# Swap by swap through a nanobody against a DUF4440 protein

The target is a DUF4440 domain-containing protein from Bacteroidota. The site combines neighbouring strands, helical residues beside them, and a loop with a proline among charged side chains.

Target sequence: MKKLILFLLLSIVCKVNAQTEKDKSQILSILDQQTKAWNNGDVSNFMKGYWESDSLMYIGKSGVTYGYNKTLENYKKNYPNKAAMGTLAFDIIKVNFIASNACFVVGKWHLTRPEKGDIGGHYTLLWKKINGEWVIVADHSS

Starting nanobody (VHH): DVQLQASGGGSVQAGGSLRLSCVASQNLDLFLVLGWYRQVPGSQRERVALIEDGKPYYAGSVEGRFTISRDNAKNSIYLQMNNLKPEDSAVYYCRAVRGRQYWGQGTQVTVSS

The two are predicted to dock like this:
Amino acid sequence: MKKLILFLLLSIVCKVNAQTEKDKSQILSILDQQTKAWNNGDVSNFMKGYWESDSLMYIGKSGVTYGYNKTLENYKKNYPNKAAMGTLAFDIIKVNFIASNACFVVGKWHLTRPEKGDIGGHYTLLWKKINGEWVIVADHSS
Amino acid sequence: DVQLQASGGGSVQAGGSLRLSCVASQNLDLFLVLGWYRQVPGSQRERVALIEDGKPYYAGSVEGRFTISRDNAKNSIYLQMNNLKPEDSAVYYCRAVRGRQYWGQGTQVTVSS
Repeated sequence: MKKLILFLLLSIVCKVNAQTEKDKSQILSILDQQTKAWNNGDVSNFMKGYWESDSLMYIGKSGVTYGYNKTLENYKKNYPNKAAMGTLAFDIIKVNFIASNACFVVGKWHLTRPEKGDIGGHYTLLWKKINGEWVIVADHSS
Repeated sequence: DVQLQASGGGSVQAGGSLRLSCVASQNLDLFLVLGWYRQVPGSQRERVALIEDGKPYYAGSVEGRFTISRDNAKNSIYLQMNNLKPEDSAVYYCRAVRGRQYWGQGTQVTVSS
């Protein structure tokens, strides 16, 4: 009786760990696809990692932007051409699941811009799993 | 996983030349940016030269003296440094970009007057 209960509990832990690794891989894949979209000049596809909601928060140097559409508009305004967009790289520092459906990511971003000069910084990203899909619900980039 | 191994640093007198090499563990065509950076103690790394879309770009302080090049068959990036000045003394790092940044270990260049 007690050995069967222990076996069932161990099996549940193995399944939870496997799902967490799948979720981590999905988040990292979305971030990789974002760099590919950006590096192809495709800001609209870059935005697909974000929660398509008026409640999305983007926190930058000039304050908080609310909403998916306004965040997209700001990206297009601030990065109007290849010289401004540059070549994006991410370096992931931490992936921390705070719940089964919530993840906190810390990373670095860098834009290589041969003509305008390189810029870079860090971000923290709050991810949520909404309707089975991982999306960024808050982004603080500096 | 991408590894970069830089070499070719050393000591030379002002006016001399050095050639830095960086061997990548993967084909160079996989990278969007290939380049060289340098750092003196207490300062940020600064861009020296890079290749993007087959076009070279140089920092103003090295233009006309340094030449970046690549050899795809050897998976290697080079920095030919001519007419070296004491202010070129630094640790030089090669860099490659594909989704993330990859850095080589530094190679010391020391230019004495």

Every structure and outcome here comes from computation, with no measurement behind it. Numbering runs sequentially along each chain, without an antibody scheme.

In the starting model, the binder's CDR3 meets the target strand at Phe90 and Asp91, CDR1 rests against target Thr87, and CDR2 gathers around target Pro114. Each variant is built on and compared with the best design so far, called the reference.

## 1. p.Glu52Tyr and p.Gln101Glu

With p.Glu52Tyr in CDR2 and p.Gln101Glu in CDR3, predicted affinity decreases. In the reference, binder Glu52 hydrogen-bonds to target Thr87 and touches Pro114, while binder Gln101 hydrogen-bonds to target Asp91 and leans on His110. The variant cannot be placed reliably, so its contacts are unknown. A new carboxylate near Asp91 could be repelled, or the tyrosine could be too bulky. The starting design remains the reference.

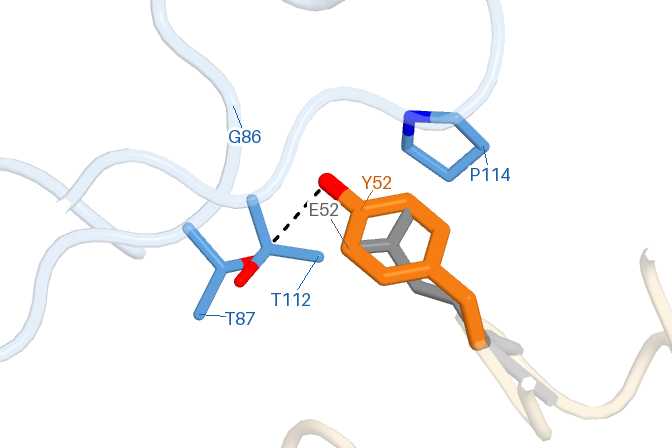
The p.Glu52Tyr swap, with the old side chain gray, the new one orange, and target residues including Thr87, Thr112 and Pro114 blue. These views use one predicted model apiece and draw its polar contacts as dashes; the text goes by what most predictions agree on, which may be fewer bonds.

## 2. p.Leu28Val, p.Gly99Phe and p.Gln101Leu

Combining p.Leu28Val in CDR1 with p.Gly99Phe and p.Gln101Leu in CDR3 gives a variant that outperforms the reference in silico. Binder Phe99 keeps the glycine's backbone hydrogen bond with target Phe90 and adds packing against Asp32. Binder Leu101 gives up hydrogen bonding to target Asp91 and lies against Ala89 and His110. Position 28 has no consistent contact before or after. Meanwhile, the salt bridge to target Asp118 passes from binder Arg47 to Arg95, which loses its hydrogen bond to target His110.

Burying more nonpolar surface along CDR3 is a plausible explanation, although no swap is isolated. All three are carried forward.

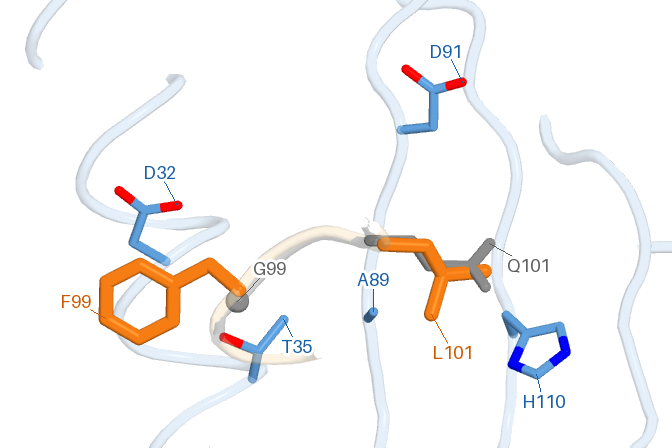
The p.Gly99Phe and p.Gln101Leu swaps beside target Asp32, Thr35, Ala89, Asp91 and His110.

## 3. p.Leu32Tyr and p.Arg100Ser

After p.Leu32Tyr in CDR1 and p.Arg100Ser in CDR3, predicted affinity increases sharply. Binder Tyr32 meets target Asn39 and Thr87 as the leucine does, but a ring with a hydroxyl may suit those polar neighbours better. Binder Arg100, salt-bridged to target Asp91 in the starting model, only grazes Ala89 and Phe90 in the current reference. Serine in its place hydrogen-bonds to the Phe90 backbone.

Binder Phe99 also gains contact with target Leu31, Thr35 and Phe90, while binder Arg47 loses its packing against target Pro114. This suggests that CDR3 settles more snugly, through either swap or both. The variant becomes the reference.

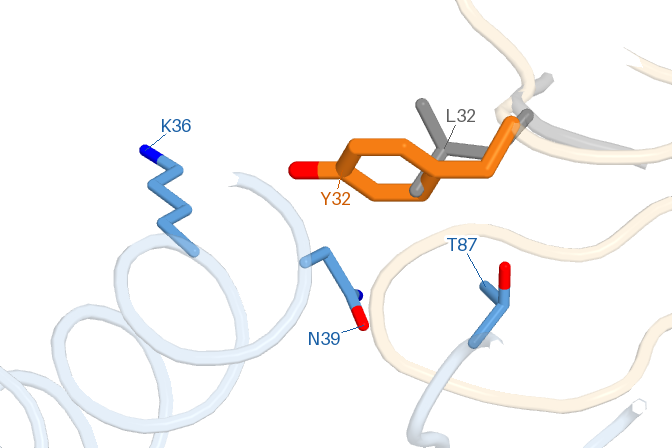
The p.Leu32Tyr swap with target Lys36, Asn39 and Thr87.

## 4. p.Val97Thr and p.Arg98Gln

The CDR3 pair p.Val97Thr and p.Arg98Gln underperforms in silico and is dropped. Before and after, binder position 97 only skims target Thr87, Ala89 and Thr112, and position 98 brushes target Leu88 and Ala89. The swaps replace a methyl with a hydroxyl and remove a positive charge, but the contacts do not explain the loss.

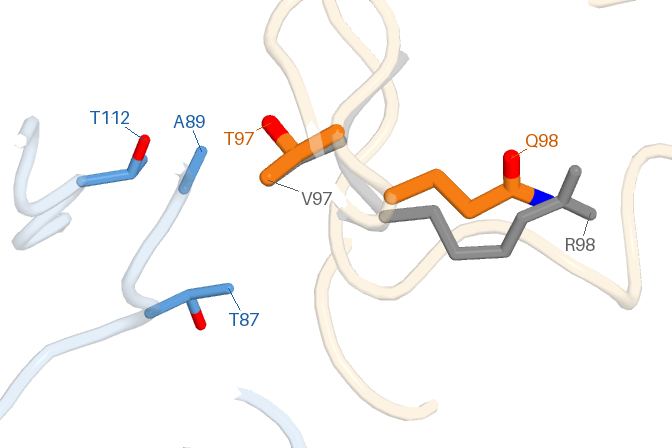
The p.Val97Thr and p.Arg98Gln swaps near target Thr87, Ala89 and Thr112.

## 5. p.Tyr57Trp and p.Leu101Thr

When p.Tyr57Trp in CDR2 accompanies p.Leu101Thr, predicted affinity decreases steeply. In the reference, binder Tyr57 rests on target Pro114 and Glu115, and binder Leu101 covers target Ala89 and His110. No dependable complex emerges for the variant. Tryptophan may crowd the loop, and the shorter, more polar threonine may cover the strands poorly. Neither is kept.

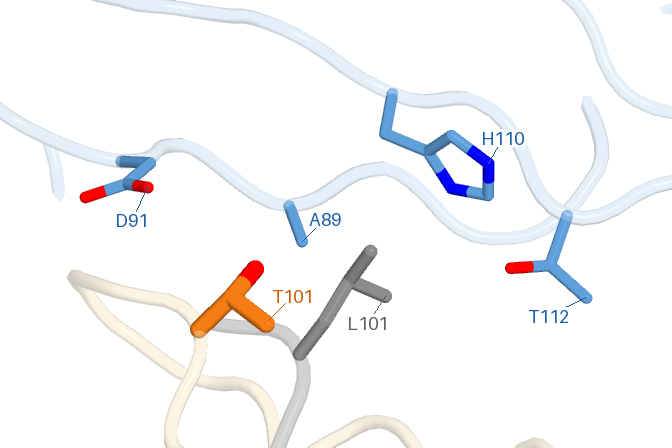
The p.Leu101Thr swap with target Ala89, Asp91, His110 and Thr112.

## 6. p.Glu52Met and p.Arg95Gln

With p.Glu52Met in CDR2 and p.Arg95Gln in CDR3, predicted affinity increases. Binder position 52 trades a hydrogen bond to target Thr87 for packing against Pro114, whose nonpolar ring is a reasonable partner for flexible methionine. Binder Arg95 hydrogen-bonds to target Thr112 and pairs with Asp118, whereas Gln95 has no lasting contact.

In the binder framework, Arg47 regains its salt bridge to target Asp118, though hydrogen bonds from binder Tyr37 to Asp118 and from Arg47 to the Pro114 backbone disappear. The restored bridge may offset the loss of Arg95 while methionine improves packing. Both swaps enter the reference.

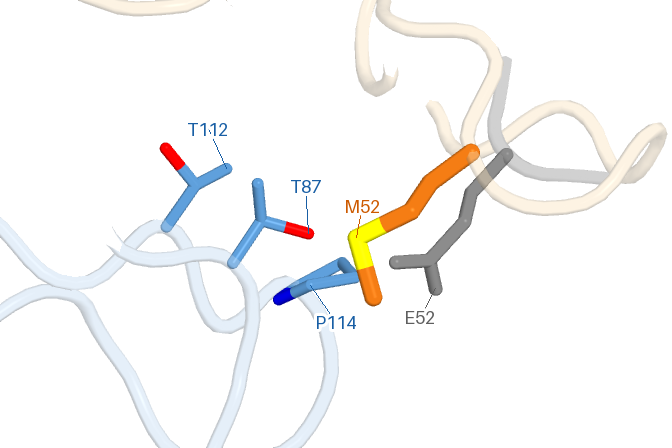
The p.Glu52Met swap beside target Thr87, Thr112 and Pro114.

## 7. p.Val33Leu and p.Ser100Arg

Pairing p.Val33Leu in CDR1 with the reversion p.Ser100Arg underperforms in silico. Binder Leu33 retains the valine's contacts with target Thr87 and Thr112, although packing against Thr87 shifts from binder Tyr32 to Val97. Binder Arg100 loses the serine's hydrogen bond to the target Phe90 backbone and makes only glancing contact. Either the lost bond or the rearrangement could be responsible, and the reference stands.

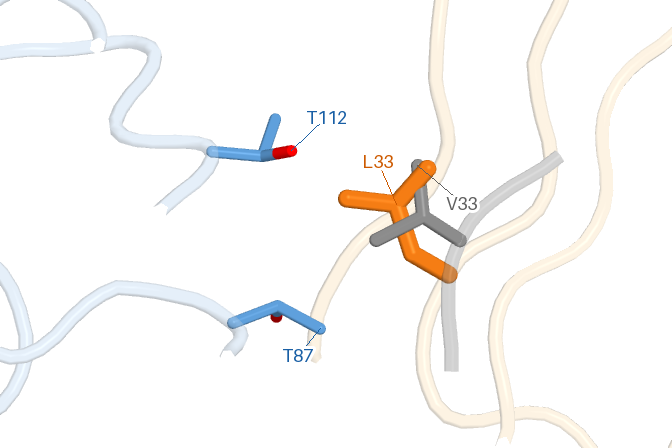
The p.Val33Leu swap with target Thr87 and Thr112.

## 8. p.Tyr32Thr and p.Tyr57Trp

The variant carrying p.Tyr32Thr and p.Tyr57Trp underperforms by a wide margin in silico. The reference sets binder Tyr32 against target Asn39 and Thr87, and binder Tyr57 against target Pro114, but the variant's placement is uncertain. Threonine may lack the necessary reach. Trp57 also appears in variant 5, which makes it suspect, though neither variant tests it alone.

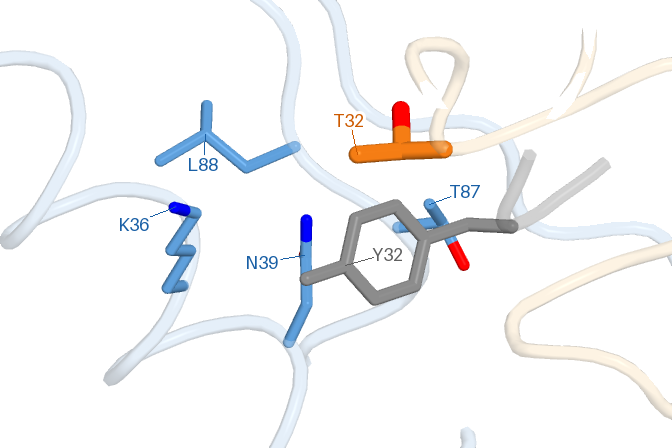
The p.Tyr32Thr swap near target Lys36, Asn39, Thr87 and Leu88.

## 9. p.Leu50Tyr, p.Asp53Thr and p.Arg98Lys

With p.Leu50Tyr and p.Asp53Thr in CDR2, plus p.Arg98Lys, predicted affinity decreases greatly. Binder Tyr50 still meets target Pro114, and binder Lys98 stays at the fringe much like the arginine. The clearest change is at binder position 53, where aspartate forms a salt bridge with target Lys82 and neutral threonine finds no steady partner. Losing that charge pair probably hurts, though extra bulk at position 50 could contribute.

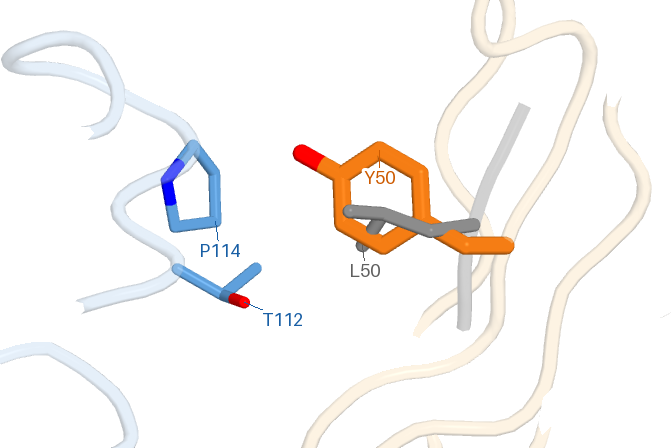
The p.Leu50Tyr swap with target Thr112 and Pro114.

## 10. p.Phe99Arg and p.Ser100Pro

Together, p.Phe99Arg and p.Ser100Pro underperform heavily in silico. In the reference, binder Phe99 nestles among target Leu31, Asp32, Thr35, Phe90 and Ile92, and both its backbone and binder Ser100 hydrogen-bond to the Phe90 backbone. The variant yields no trustworthy arrangement. Arginine would bring charge into a partly hydrophobic pocket, while proline removes the hydroxyl and constrains the backbone, so both could disturb the fit.

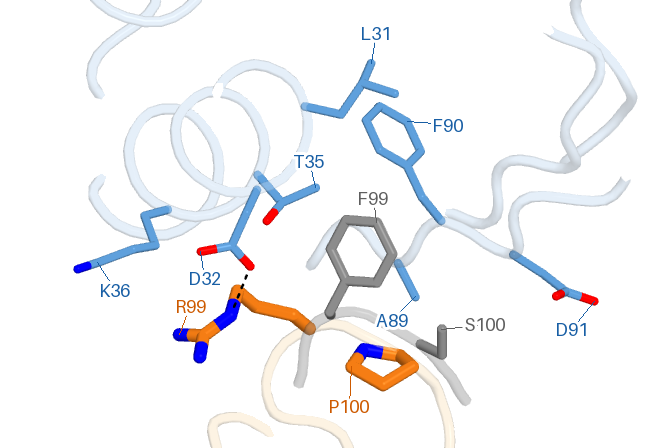
The p.Phe99Arg and p.Ser100Pro swaps among target residues including Leu31, Asp32, Thr35 and Phe90.

## 11. p.Tyr32Gln, p.Phe99Lys and p.Ser100His

For p.Tyr32Gln, p.Phe99Lys and p.Ser100His, the result is a large decrease in predicted affinity. Binder Gln32 keeps contact with target Asn39 and Thr87, and binder Lys99 and His100 preserve the hydrogen bonds to target Phe90. Lys99 even adds a salt bridge to target Asp32, but it loses the ring's packing against Leu31, Thr35, Phe90 and Ile92. The charge pair seems a poor trade for filling the pocket, with the caveat that the other swaps may also cost something.

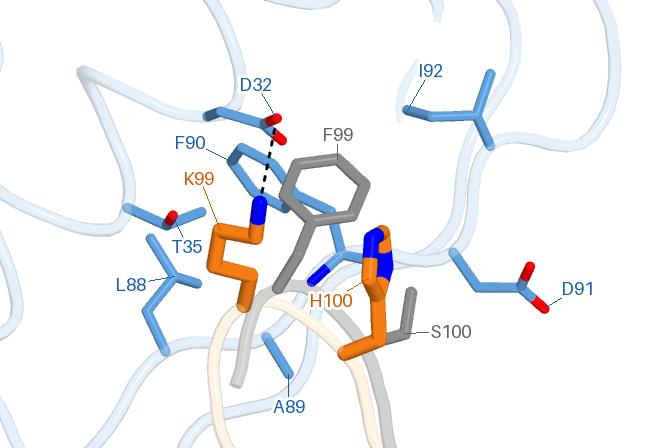
The p.Phe99Lys and p.Ser100His swaps with target residues including Asp32, Thr35, Phe90 and Ile92.

## 12. p.Tyr32Leu and p.Phe99Ser

The reversion p.Tyr32Leu combined with p.Phe99Ser strongly underperforms in silico. Binder Leu32 touches the same target residues as the tyrosine. Binder Ser99 keeps the backbone hydrogen bond with target Phe90 but none of the pocket contacts. Backbone pairing apparently cannot stand in for side-chain packing, although the missing Tyr32 ring may matter too.

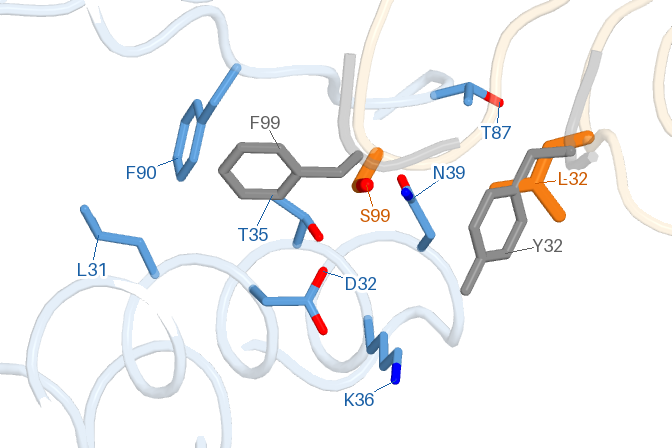
The p.Phe99Ser and p.Tyr32Leu swaps with target residues including Leu31, Thr35, Asn39, Thr87 and Phe90.

## 13. p.Tyr57Thr and p.Ser100Val

After p.Tyr57Thr and p.Ser100Val, predicted affinity decreases sharply. The swaps remove the binder ring that rests on target Pro114 and the serine that bonds to the target Phe90 backbone. The model is too uncertain to show what replaces those contacts. Threonine offers less surface, and valine is branched and has no hydroxyl, so either could account for the drop.

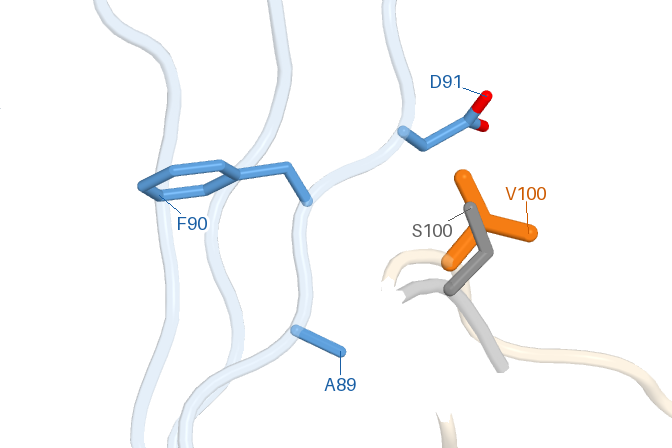
The p.Ser100Val swap beside target Ala89, Phe90 and Asp91.

## 14. p.Val97Tyr and p.Ser100Phe

With p.Val97Tyr and p.Ser100Phe, the design underperforms severely in silico. Binder Val97 sits lightly against target Thr87 and Ala89 in the reference, with binder Ser100 hydrogen-bonded to the same strand. The variant has no reliable binding geometry. Large rings may keep CDR3 from approaching the strand, since a light contact does not necessarily mean spare room.

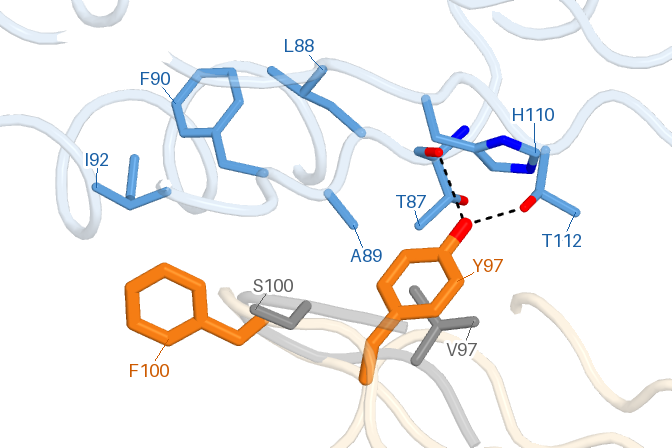
The p.Val97Tyr and p.Ser100Phe swaps near target residues including Thr87, Ala89, Phe90 and Thr112.

## 15. p.Asp53Asn and p.Ser100Asp

Introducing p.Asp53Asn and p.Ser100Asp greatly decreases predicted affinity. Asparagine keeps roughly the shape of binder Asp53 but lacks the charge that pairs with target Lys82. At binder position 100, aspartate replaces the serine bonded to target Phe90 and would put negative charge near target Asp91. Both explanations are tentative, because the new complex is not modelled with confidence.

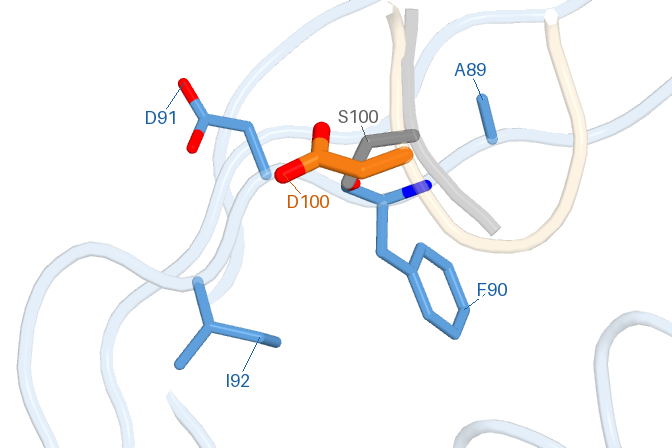
The p.Ser100Asp swap with target Ala89, Phe90, Asp91 and Ile92.

## 16. p.Leu50Ile and p.Phe99Leu

The variant with p.Leu50Ile and p.Phe99Leu falls far below the reference in silico. Both swaps stay hydrophobic, yet the binder finds no convincing placement. Isoleucine branches closer to the backbone than the leucine that touches target Pro114, and Leu99 lacks the flat ring that reaches target Leu31 and Ile92. Shape therefore seems to matter at one or both positions.

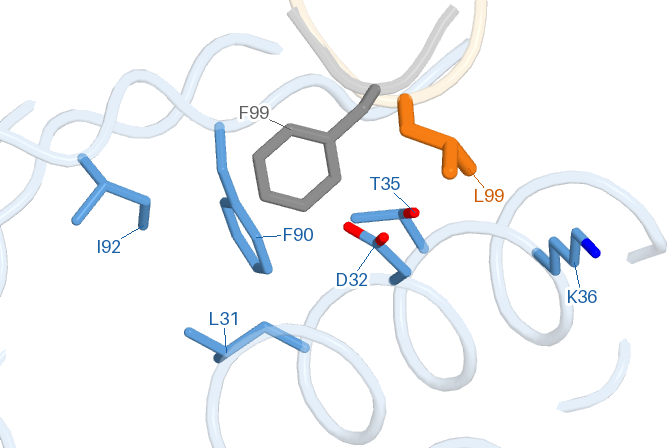
The p.Phe99Leu swap among target residues including Leu31, Thr35, Phe90 and Ile92.

## 17. p.Tyr57Arg and p.Phe99Val

With p.Tyr57Arg and p.Phe99Val, predicted affinity decreases steeply. The binder loses both its aromatic contact with target Pro114 and the ring lodged between the target's helix and strand. No new contacts can be assigned reliably. Arginine may be a poorer partner for proline, and valine is probably too short for the pocket.

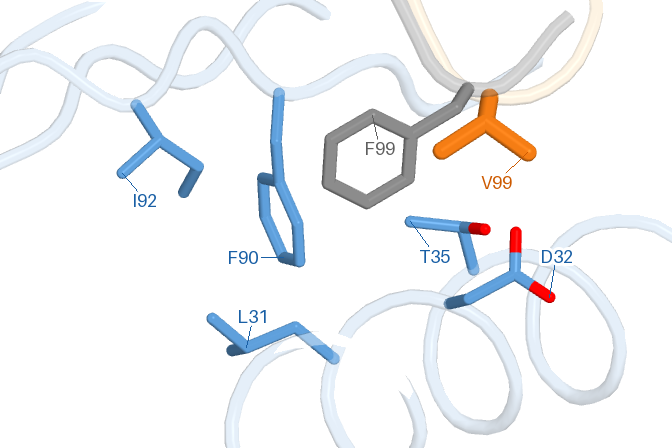
The p.Phe99Val swap with target Leu31, Asp32, Thr35, Phe90 and Ile92.

## 18. p.Phe99Val and p.Ser100His

The pair p.Phe99Val and p.Ser100His underperforms by a large margin in silico. Both binder positions keep their hydrogen bonds to the target Phe90 backbone, but Val99 packs only against target Asp32. As in variant 11, the hydrogen bonds survive while most pocket contacts vanish. That points to the missing ring, although both variants also carry His100. The reference is unchanged.

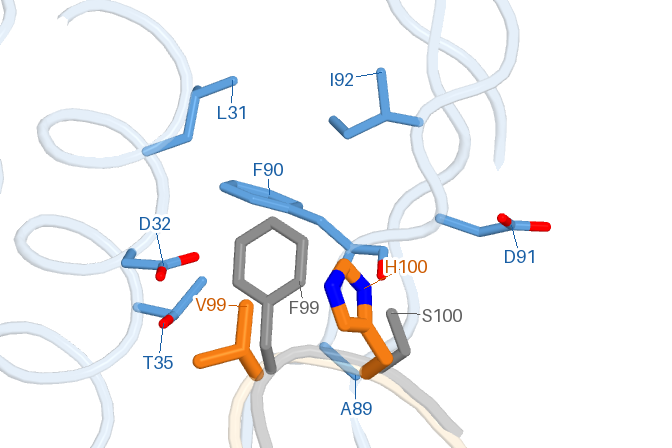
The p.Phe99Val and p.Ser100His swaps near target residues including Leu31, Asp32, Phe90 and Ile92.

## The resulting design and what the target wants

Variant 6 is the best overall, with a confidently modelled interface and predicted affinity far above the start. It carries p.Leu28Val, p.Leu32Tyr, p.Glu52Met, p.Arg95Gln, p.Gly99Phe, p.Arg100Ser and p.Gln101Leu.

Final sequence: DVQLQASGGGSVQAGGSLRLSCVASQNVDLFYVLGWYRQVPGSQRERVALIMDGKPYYAGSVEGRFTISRDNAKNSIYLQMNNLKPEDSAVYYCQAVRFSLYWGQGTQVTVSS

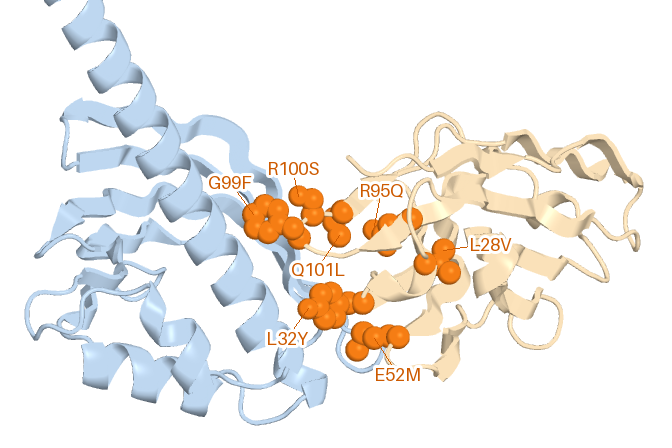
The whole final complex, with the target pale blue, the binder pale orange, and side chains that differ from the start as orange spheres.

Because swaps always come in groups here, each positional preference is an inference. The predictions most consistently favor a CDR3 that pairs with the backbone of target Phe90 and sets binder Phe99 into the pocket beside target Leu31, Thr35 and Ile92. Next to it, they favor a small, hydrogen-bonding serine at binder position 100 and a nonpolar leucine at 101, over target Ala89 and His110.

In CDR1, they favor Tyr32 against target Asn39 and Thr87, with a compact Val33 alongside. Target Pro114 is best matched by the hydrophobic and aromatic side chains of binder Leu50, Met52 and Tyr57. The favored charges have specific partners: binder Asp53 with target Lys82, and binder Arg47 with target Asp118.

The predictions argue against smaller or charged replacements at binder position 99, bulky, branched, acidic or proline residues at 100, neutralizing Asp53, and replacing Tyr57. Above all, they favor keeping the pocket filled as well as the backbone hydrogen-bonded.